# Nanobody mutants against a Fundidesulfovibrio Hpt domain-containing protein

Target, the Hpt domain-containing protein: MDINRVPQALRPLLPEFVASGRETLARVREAVAAGEWEAARKAAHALKGSCQLFQLRELGEAARLAEEALLRGEGAREELREFEELLEAVASGK

Starting nanobody, numbered sequentially along the chain: QVQLVESGGRLVQTGGSLRLSCAASGDTFSIETVGWFRQAPGKEREFVAAIDWDDRRTYYADSVAGRFTISRDNAKNTVALQMNSLKPEDTAIYYCAAKSKDSTDIRYGYWGQGTQVTVSS

The predicted pose of the binder on its target:
Amino acid sequence: MDINRVPQALRPLLPEFVASGRETLARVREAVAAGEWEAARKAAHALKGSCQLFQLRELGEAARLAEEALLRGEGAREELREFEELLEAVASGK
Amino acid sequence: QVQLVESGGRLVQTGGSLRLSCAASGDTFSIETVGWFRQAPGKEREFVAAIDWDDRRTYYADSVAGRFTISRDNAKNTVALQMNSLKPEDTAIYYCAAKSKDSTDIRYGYWGQGTQVTVSS
């Protein structure tokens, strides 16, 4: 994933984006563990929107797949793991 | 198939501590997540805590966060729920439940029989 594709105007906001993504990912996982489908889907949907704005396509795709799995009543474990790995790569500048 | 058996429920005083245990048997390789749920008289069953079987990530309901700790024994197929600072509101039947790796369903498919916890004032 190429962080250099992030629009220059948005790069100063990357730390807030990463922090928000970590918090939302934690909410998705908590809702899944509790069996709360609506809360999990809603949180996953929010992840997708901000990834598109930052042009982080691989991250956005992982969020989309997670939301789709949750809409089917599925746990999305691998999709969330992929999202987390990509998010941490953004955090480290890779 | 997975079998789950809870133990450790009893009567305790407000402010006391109690440790519940959940023993898993059968196809324990198929376990993805183990959770604790509780149901008080006249109320719906509610989530308490869960632990992912392999990576041990933990999750807690807000009502028990900071008071309860879920853990898995490395050498055994058991999951424990350490309950501290117990309140009368914690009085309930506590159920152990498991999700299978073989199911994509978000719901818990395996359930124990429950163990009664009563917290007196």

All structures and binding outcomes described here were computed, and none came from experiment.

## Y59F

Y59F seemed to diminish predicted affinity relative to the starting design, the first parent. In CDR2 of the nanobody, Tyr59 had packed against Arg29, Glu30 and Ala33 on a target helix. The mutant could not be placed reliably on the target. Phenylalanine lacks only the hydroxyl, which suggested that a polar group mattered beside these charged residues.

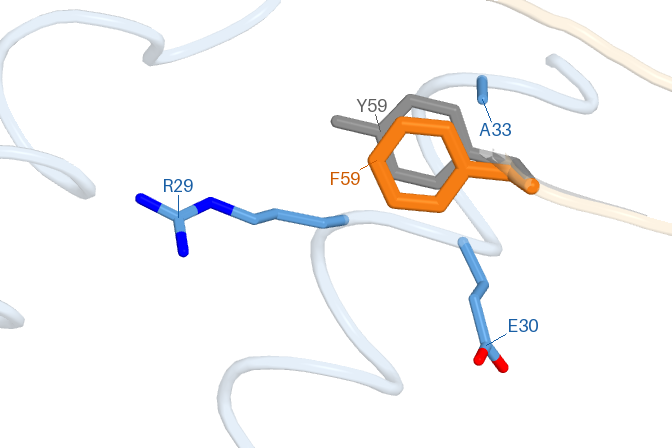
Y59F overlaid on the parent's pose near target Arg29, Glu30 and Ala33, with the old side chain in gray, the new in orange and target residues in blue. These views use one predicted model apiece and draw its polar contacts as dashes; only those that persist from model to model count as bonds in the text.

## A50N

With A50N, predicted binding got worse. Ala50 in CDR2 had only grazed target Ala33, and the mutant had no well-defined binding mode. The larger, polar asparagine may have been hard to accommodate next to that methyl group.

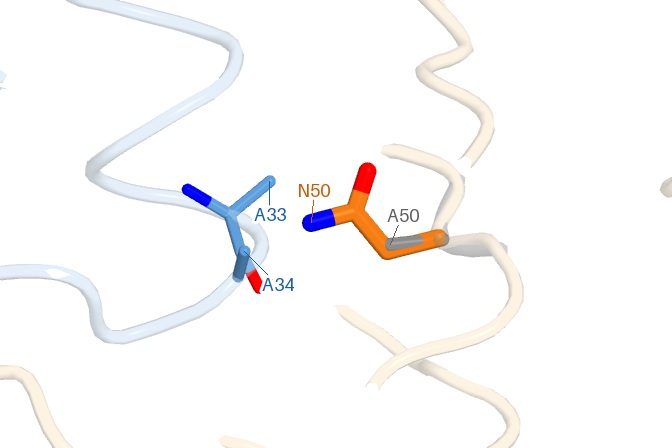
A50N overlaid on the parent's pose, with target Ala33 and Ala34.

## D55N, R57Q and Y108I

Modelled binding worsened with D55N, R57Q and Y108I together. In the parent's CDR2, Asp55 had formed a salt bridge with target Arg77, and Arg57 another with target Glu84. Tyr108 in CDR3 had hydrogen-bonded to the backbone of target Ala33. Neutral amides cannot form salt bridges and isoleucine has no side-chain donor, but the uncertain complex could not be blamed on any one replacement.

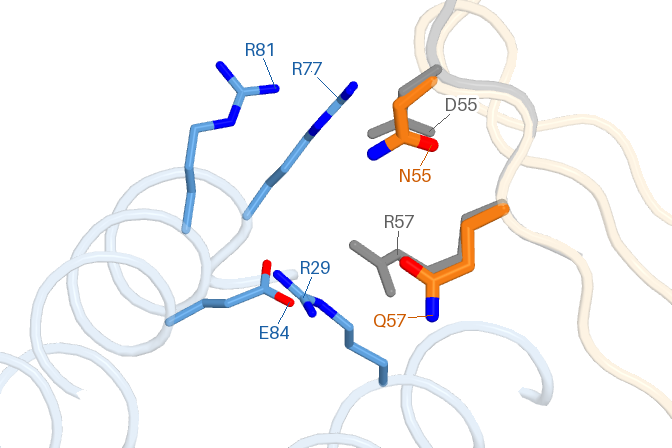
R57Q and D55N overlaid on the parent's pose, with target Arg29, Arg77, Arg81 and Glu84.

## Y59H

According to the model, Y59H likely had little effect on binding, and the parent was retained. His59 lay against target Arg29, Glu30 and Ala33 as tyrosine had, while the nanobody's Tyr108 gained packing on Ala33. Since histidine was tolerated and phenylalanine was not, the site appeared to suit a ring with some polarity.

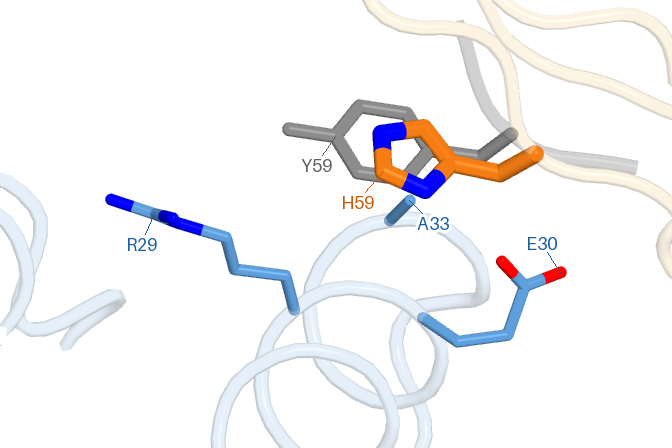
Y59H with target Arg29, Glu30 and Ala33.

## Y108E

The Y108E mutant was predicted to bind less strongly than the parent, and its placement was uncertain. Tyr108 had probably donated its hydroxyl hydrogen to the backbone carbonyl of target Ala33. Glutamate is shorter and, when charged, cannot act as a donor.

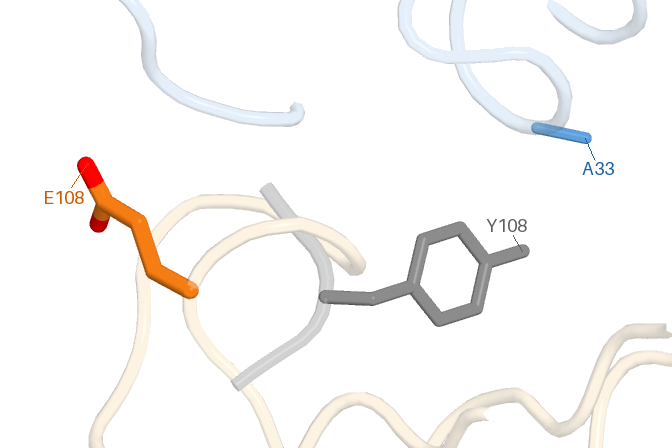
Y108E overlaid on the parent's pose, with target Ala33.

## Y108W

Y108W appeared to lower computed affinity and gave no dependable complex. Tryptophan is aromatic and can donate a hydrogen bond, but from a different position on a bulkier ring. The bond to target Ala33 may therefore have depended on the particular geometry of tyrosine.

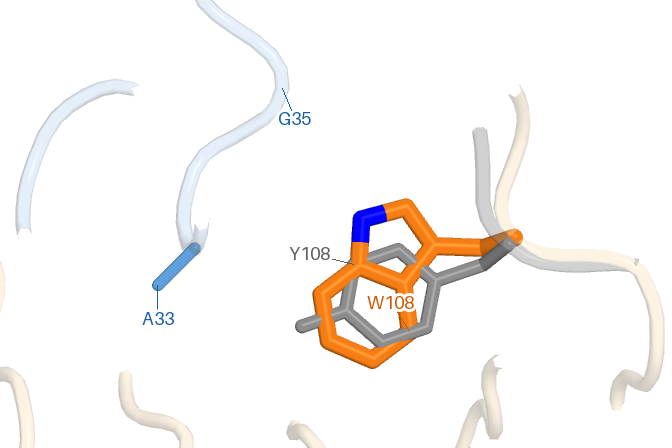
Y108W overlaid on the parent's pose, with target Ala33 and Gly35.

## E32V, R107L and Y108F

When E32V, R107L and Y108F were combined, predicted binding declined and no clear pose emerged. Glu32 in the nanobody's CDR1 had rested against target Arg77, whereas Arg107 in CDR3 had made no persistent contact. Removing the acid beside Arg77 or the Tyr108 hydroxyl could each have been costly, but the effects were not separated.

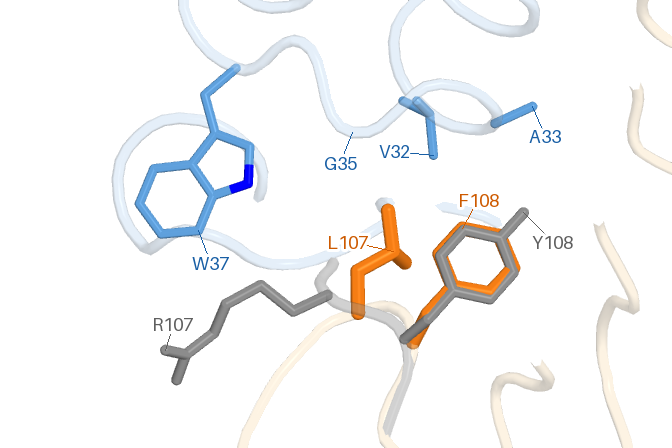
R107L and Y108F overlaid on the parent's pose, with target Val32, Ala33, Gly35 and Trp37.

## F29S, I106G and Y108F

Predicted binding weakened with F29S, I106G and Y108F. Phe29 in CDR1 had no stable target contact. Ile106 in CDR3 had packed against target Val32, Trp37 and Gly73 and shared a main-chain hydrogen bond with Gly73. The mutant, which again lacked the Tyr108 hydroxyl, could not be positioned with confidence, and the responsible replacement remained unknown.

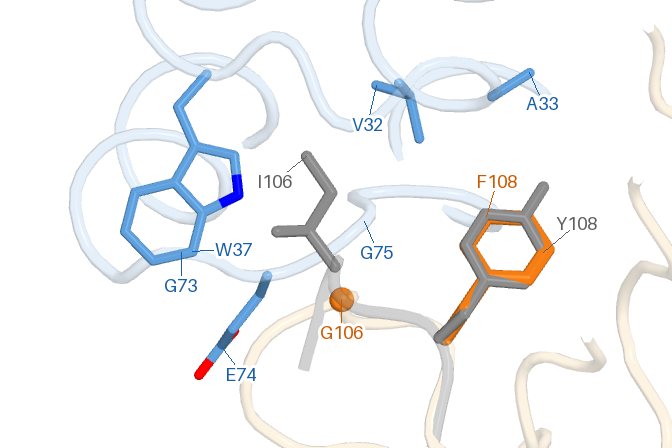
I106G and Y108F overlaid on the parent's pose, with target Val32, Ala33, Trp37, Gly73, Glu74 and Gly75.

## R57L

The model indicated that R57L likely diminished binding, leaving the pose unresolved. The nanobody's Arg57 had lain against target Arg29, despite their like charges, while pairing with target Glu84. Leucine removed the potential repulsion but could not form the salt bridge, suggesting that the bridge was worth more than the repulsion cost.

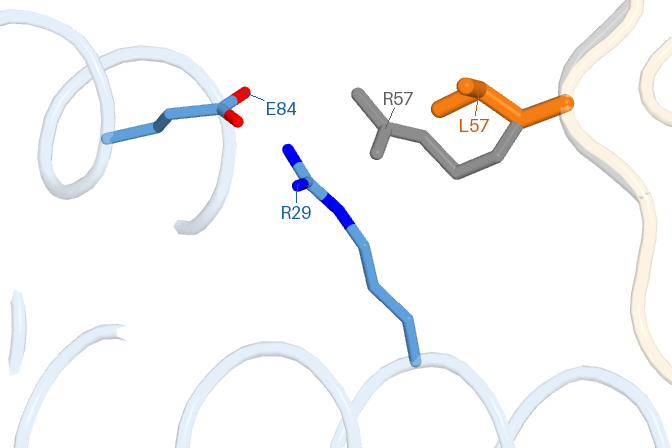
R57L overlaid on the parent's pose, with target Arg29 and Glu84.

## R57K, Y59H and R107F

A mutant carrying R57K, Y59H and R107F was computed to bind more weakly than the parent and lacked a reliable pose. Y59H had been tolerated alone, which pointed to the other replacements or to the combination. The shorter lysine might have reached target Glu84 less well, although an indirect effect of Phe107 on CDR3 was also possible.

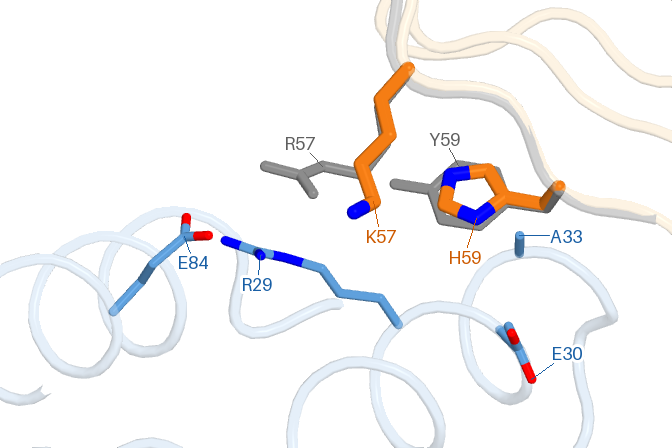
Y59H and R57K overlaid on the parent's pose, with target Arg29, Glu30, Ala33 and Glu84.

## T104R

T104R seemed to enhance predicted affinity greatly, and this mutant became the parent. Thr104 in CDR3 had packed against Glu74 in a target loop and made a main-chain hydrogen bond with Gly75. Arg104 kept both interactions and added salt bridges to target Glu74 and Glu79. The nanobody's Tyr108 also gained packing on target Ala33.

The long cationic side chain evidently suited this acidic patch. Its gains apparently outweighed new like-charge approaches between Arg104 and target Arg72, and between nanobody Asp62 and target Glu30.

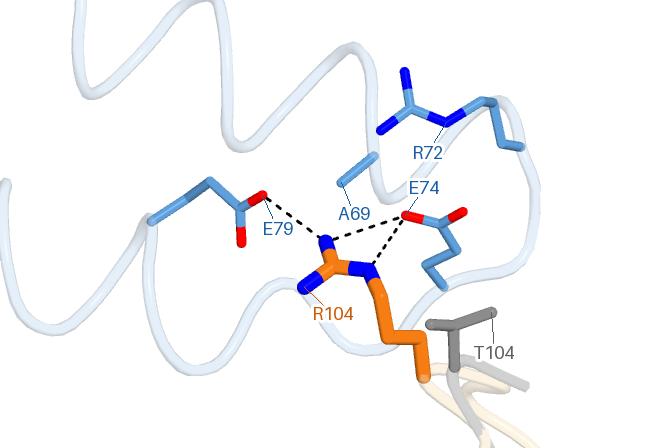
T104R with target Ala69, Arg72, Glu74 and Glu79.

## K99L, R104D and I106G

With K99L, R104D and I106G, all in CDR3, predicted binding became far worse. In the parent, Lys99 had hydrogen-bonded to the backbone of target Val32, Arg104 had engaged the acidic patch, and Ile106 had packed against target Val32, Trp37, Gly73 and Gly75. The mutant bound in a different modelled pose, with Leu99 against target Pro12, Gly106 just brushing it, and Asp104 making no lasting contact. Charge reversal beside the target's glutamates and loss of the lysine donor were both plausible causes.

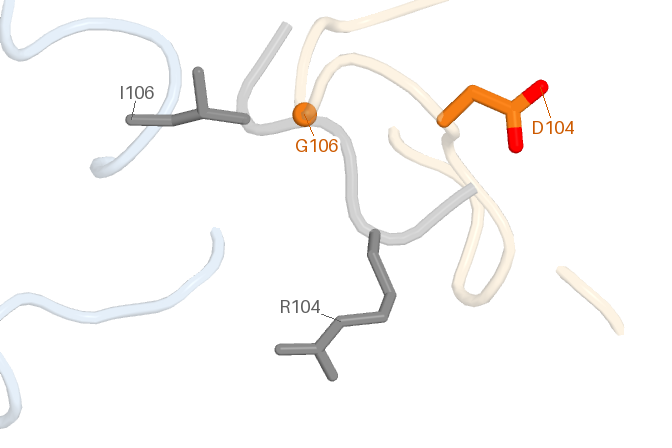
I106G and R104D, with the parent laid onto the new pose and no target residue near enough to be drawn.

## K101L

Computed binding held with K101L, and the replacement was not carried forward at this step. Lys101 in CDR3 had no consistent target contact, whereas Leu101 packed against target Arg77. Leucine can lie along an arginine side chain without repelling it, but this contact brought no clear advantage.

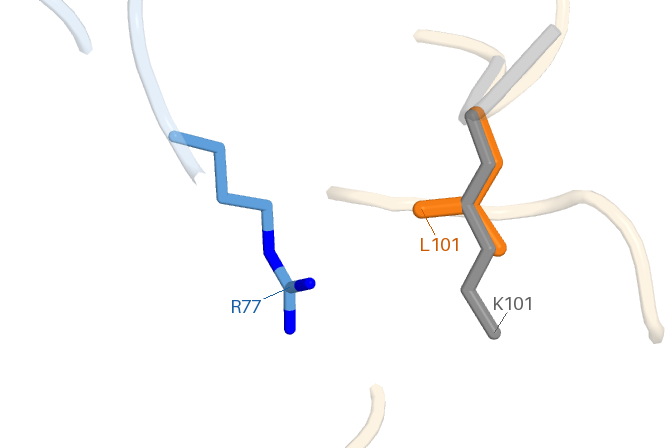
K101L with target Arg77.

## I106G

By the model's account, I106G alone likely enhanced binding, and it joined T104R in the parent. Gly106 kept the main-chain hydrogen bond to target Gly73 but gave up isoleucine's packing against Val32, Trp37, Gly73 and Gly75. A salt bridge between the parent's Asp52 and target Arg77 also disappeared.

These losses did not explain the gain, though glycine may have let CDR3 settle more comfortably against the target loop. The result showed that a replacement found in poorly performing combinations need not be harmful itself.

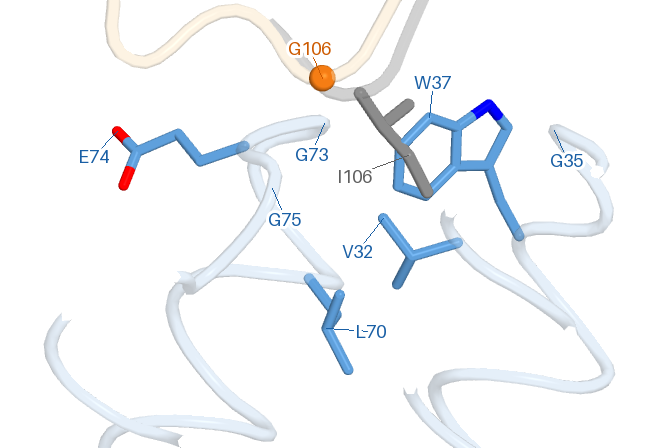
I106G with target Val32, Gly35, Trp37, Leu70, Gly73, Glu74 and Gly75.

## Y59A

The Y59A mutant was predicted to bind much less strongly than the parent, with no trustworthy pose. Alanine removed the ring that had covered target Arg29, Glu30 and Ala33. Together with the phenylalanine and histidine mutants, this suggested that both bulk and polarity were needed here.

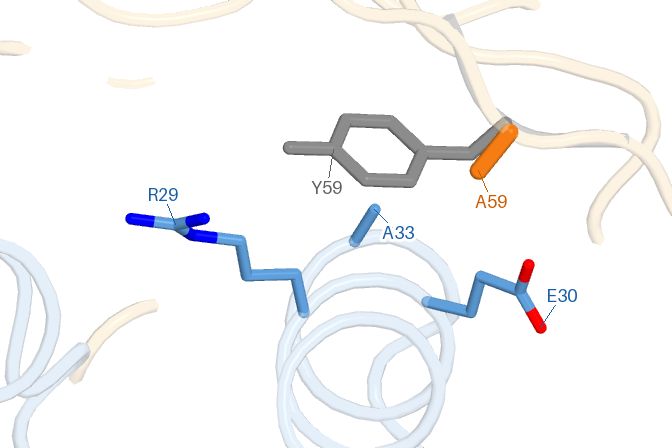
Y59A overlaid on the parent's pose, with target Arg29, Glu30 and Ala33.

## D54S, R104T and Y108F

D54S, R104T and Y108F appeared to reduce modelled affinity sharply, and the complex was poorly defined. Asp54 in CDR2 had made no regular target contact. Threonine at 104 could not bridge to target Glu74 and Glu79, and Phe108 lacked the hydroxyl for bonding to target Ala33. Earlier single mutants made both changes likely contributors, though their shares were unknown.

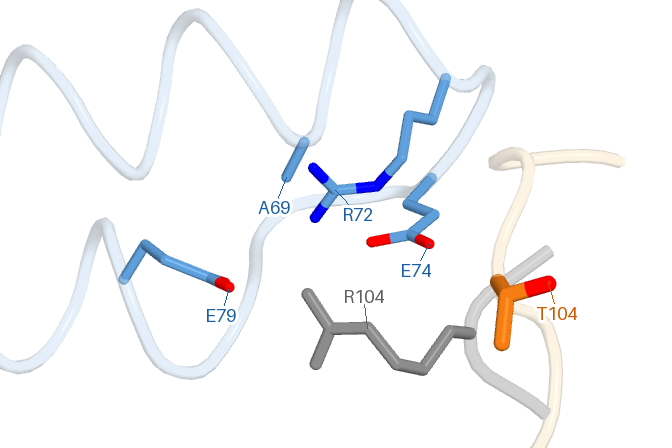
R104T overlaid on the parent's pose, with target Ala69, Arg72, Glu74 and Glu79.

## D52E, D55G and K101L

With D52E, D55G and K101L, predicted binding got better, and all three were kept. Asp52 and Asp55 in CDR2 no longer made stable target contacts in this parent, and neither did their replacements. Lys101 had only skimmed target Arg77, while Leu101 packed against it. Because K101L alone had been neutral in an earlier parent, the gain could not be assigned to it, and indirect effects of the CDR2 replacements remained possible.

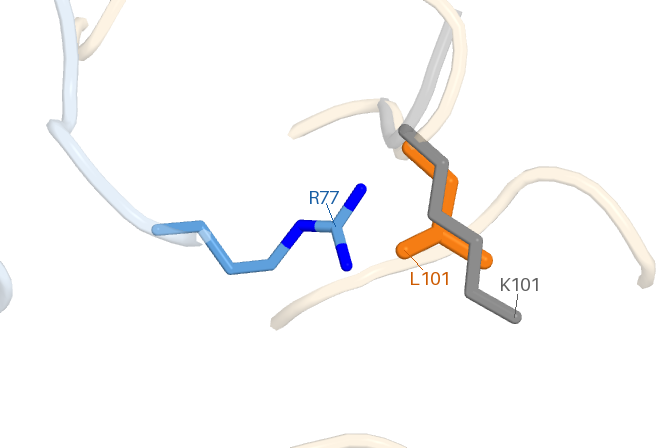
K101L with target Arg77.

## The final design

The last mutant was the best overall, carrying D52E, D55G, K101L, T104R and I106G. It had a confidently modelled interface and was predicted to bind far better than the starting design.

Final nanobody: QVQLVESGGRLVQTGGSLRLSCAASGDTFSIETVGWFRQAPGKEREFVAAIEWDGRRTYYADSVAGRFTISRDNAKNTVALQMNSLKPEDTAIYYCAAKSLDSRDGRYGYWGQGTQVTVSS

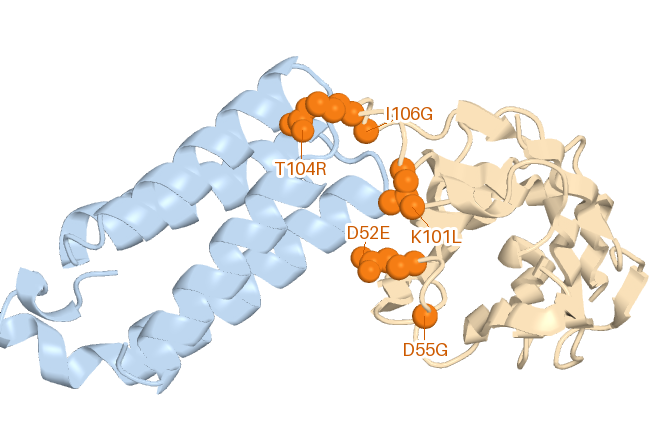
The final complex, with the target in pale blue, the nanobody in pale orange and side chains that differ from the start as orange spheres.

## What the predictions favored

In CDR3, the predictions favored arginine at position 104, which in the final model formed salt bridges with target Glu74, Glu78 and Glu79. Main-chain hydrogen bonds from nanobody positions 104 and 106 held target Gly75 and Gly73, and glycine was preferred to isoleucine at 106.

Along the target helix spanning Arg29 to Ala34, they favored a polar ring at nanobody position 59, tyrosine or histidine, and a tyrosine at 108 to bond with the Ala33 backbone. Arg57 was best left paired with target Glu84. The final interface also used nanobody Phe47 against target Ala33 and Ala34, Lys99 at the target Val32 backbone, and Glu32 and Leu101 against target Arg77, with Glu32 forming a salt bridge. The importance of these supporting contacts was less well established.

The predictions argued against phenylalanine or alanine at 59, asparagine at 50, leucine at 57, and glutamate or tryptophan at 108. An acid at 104, facing the target's glutamates, also looked unfavorable, although it was tested only in combination.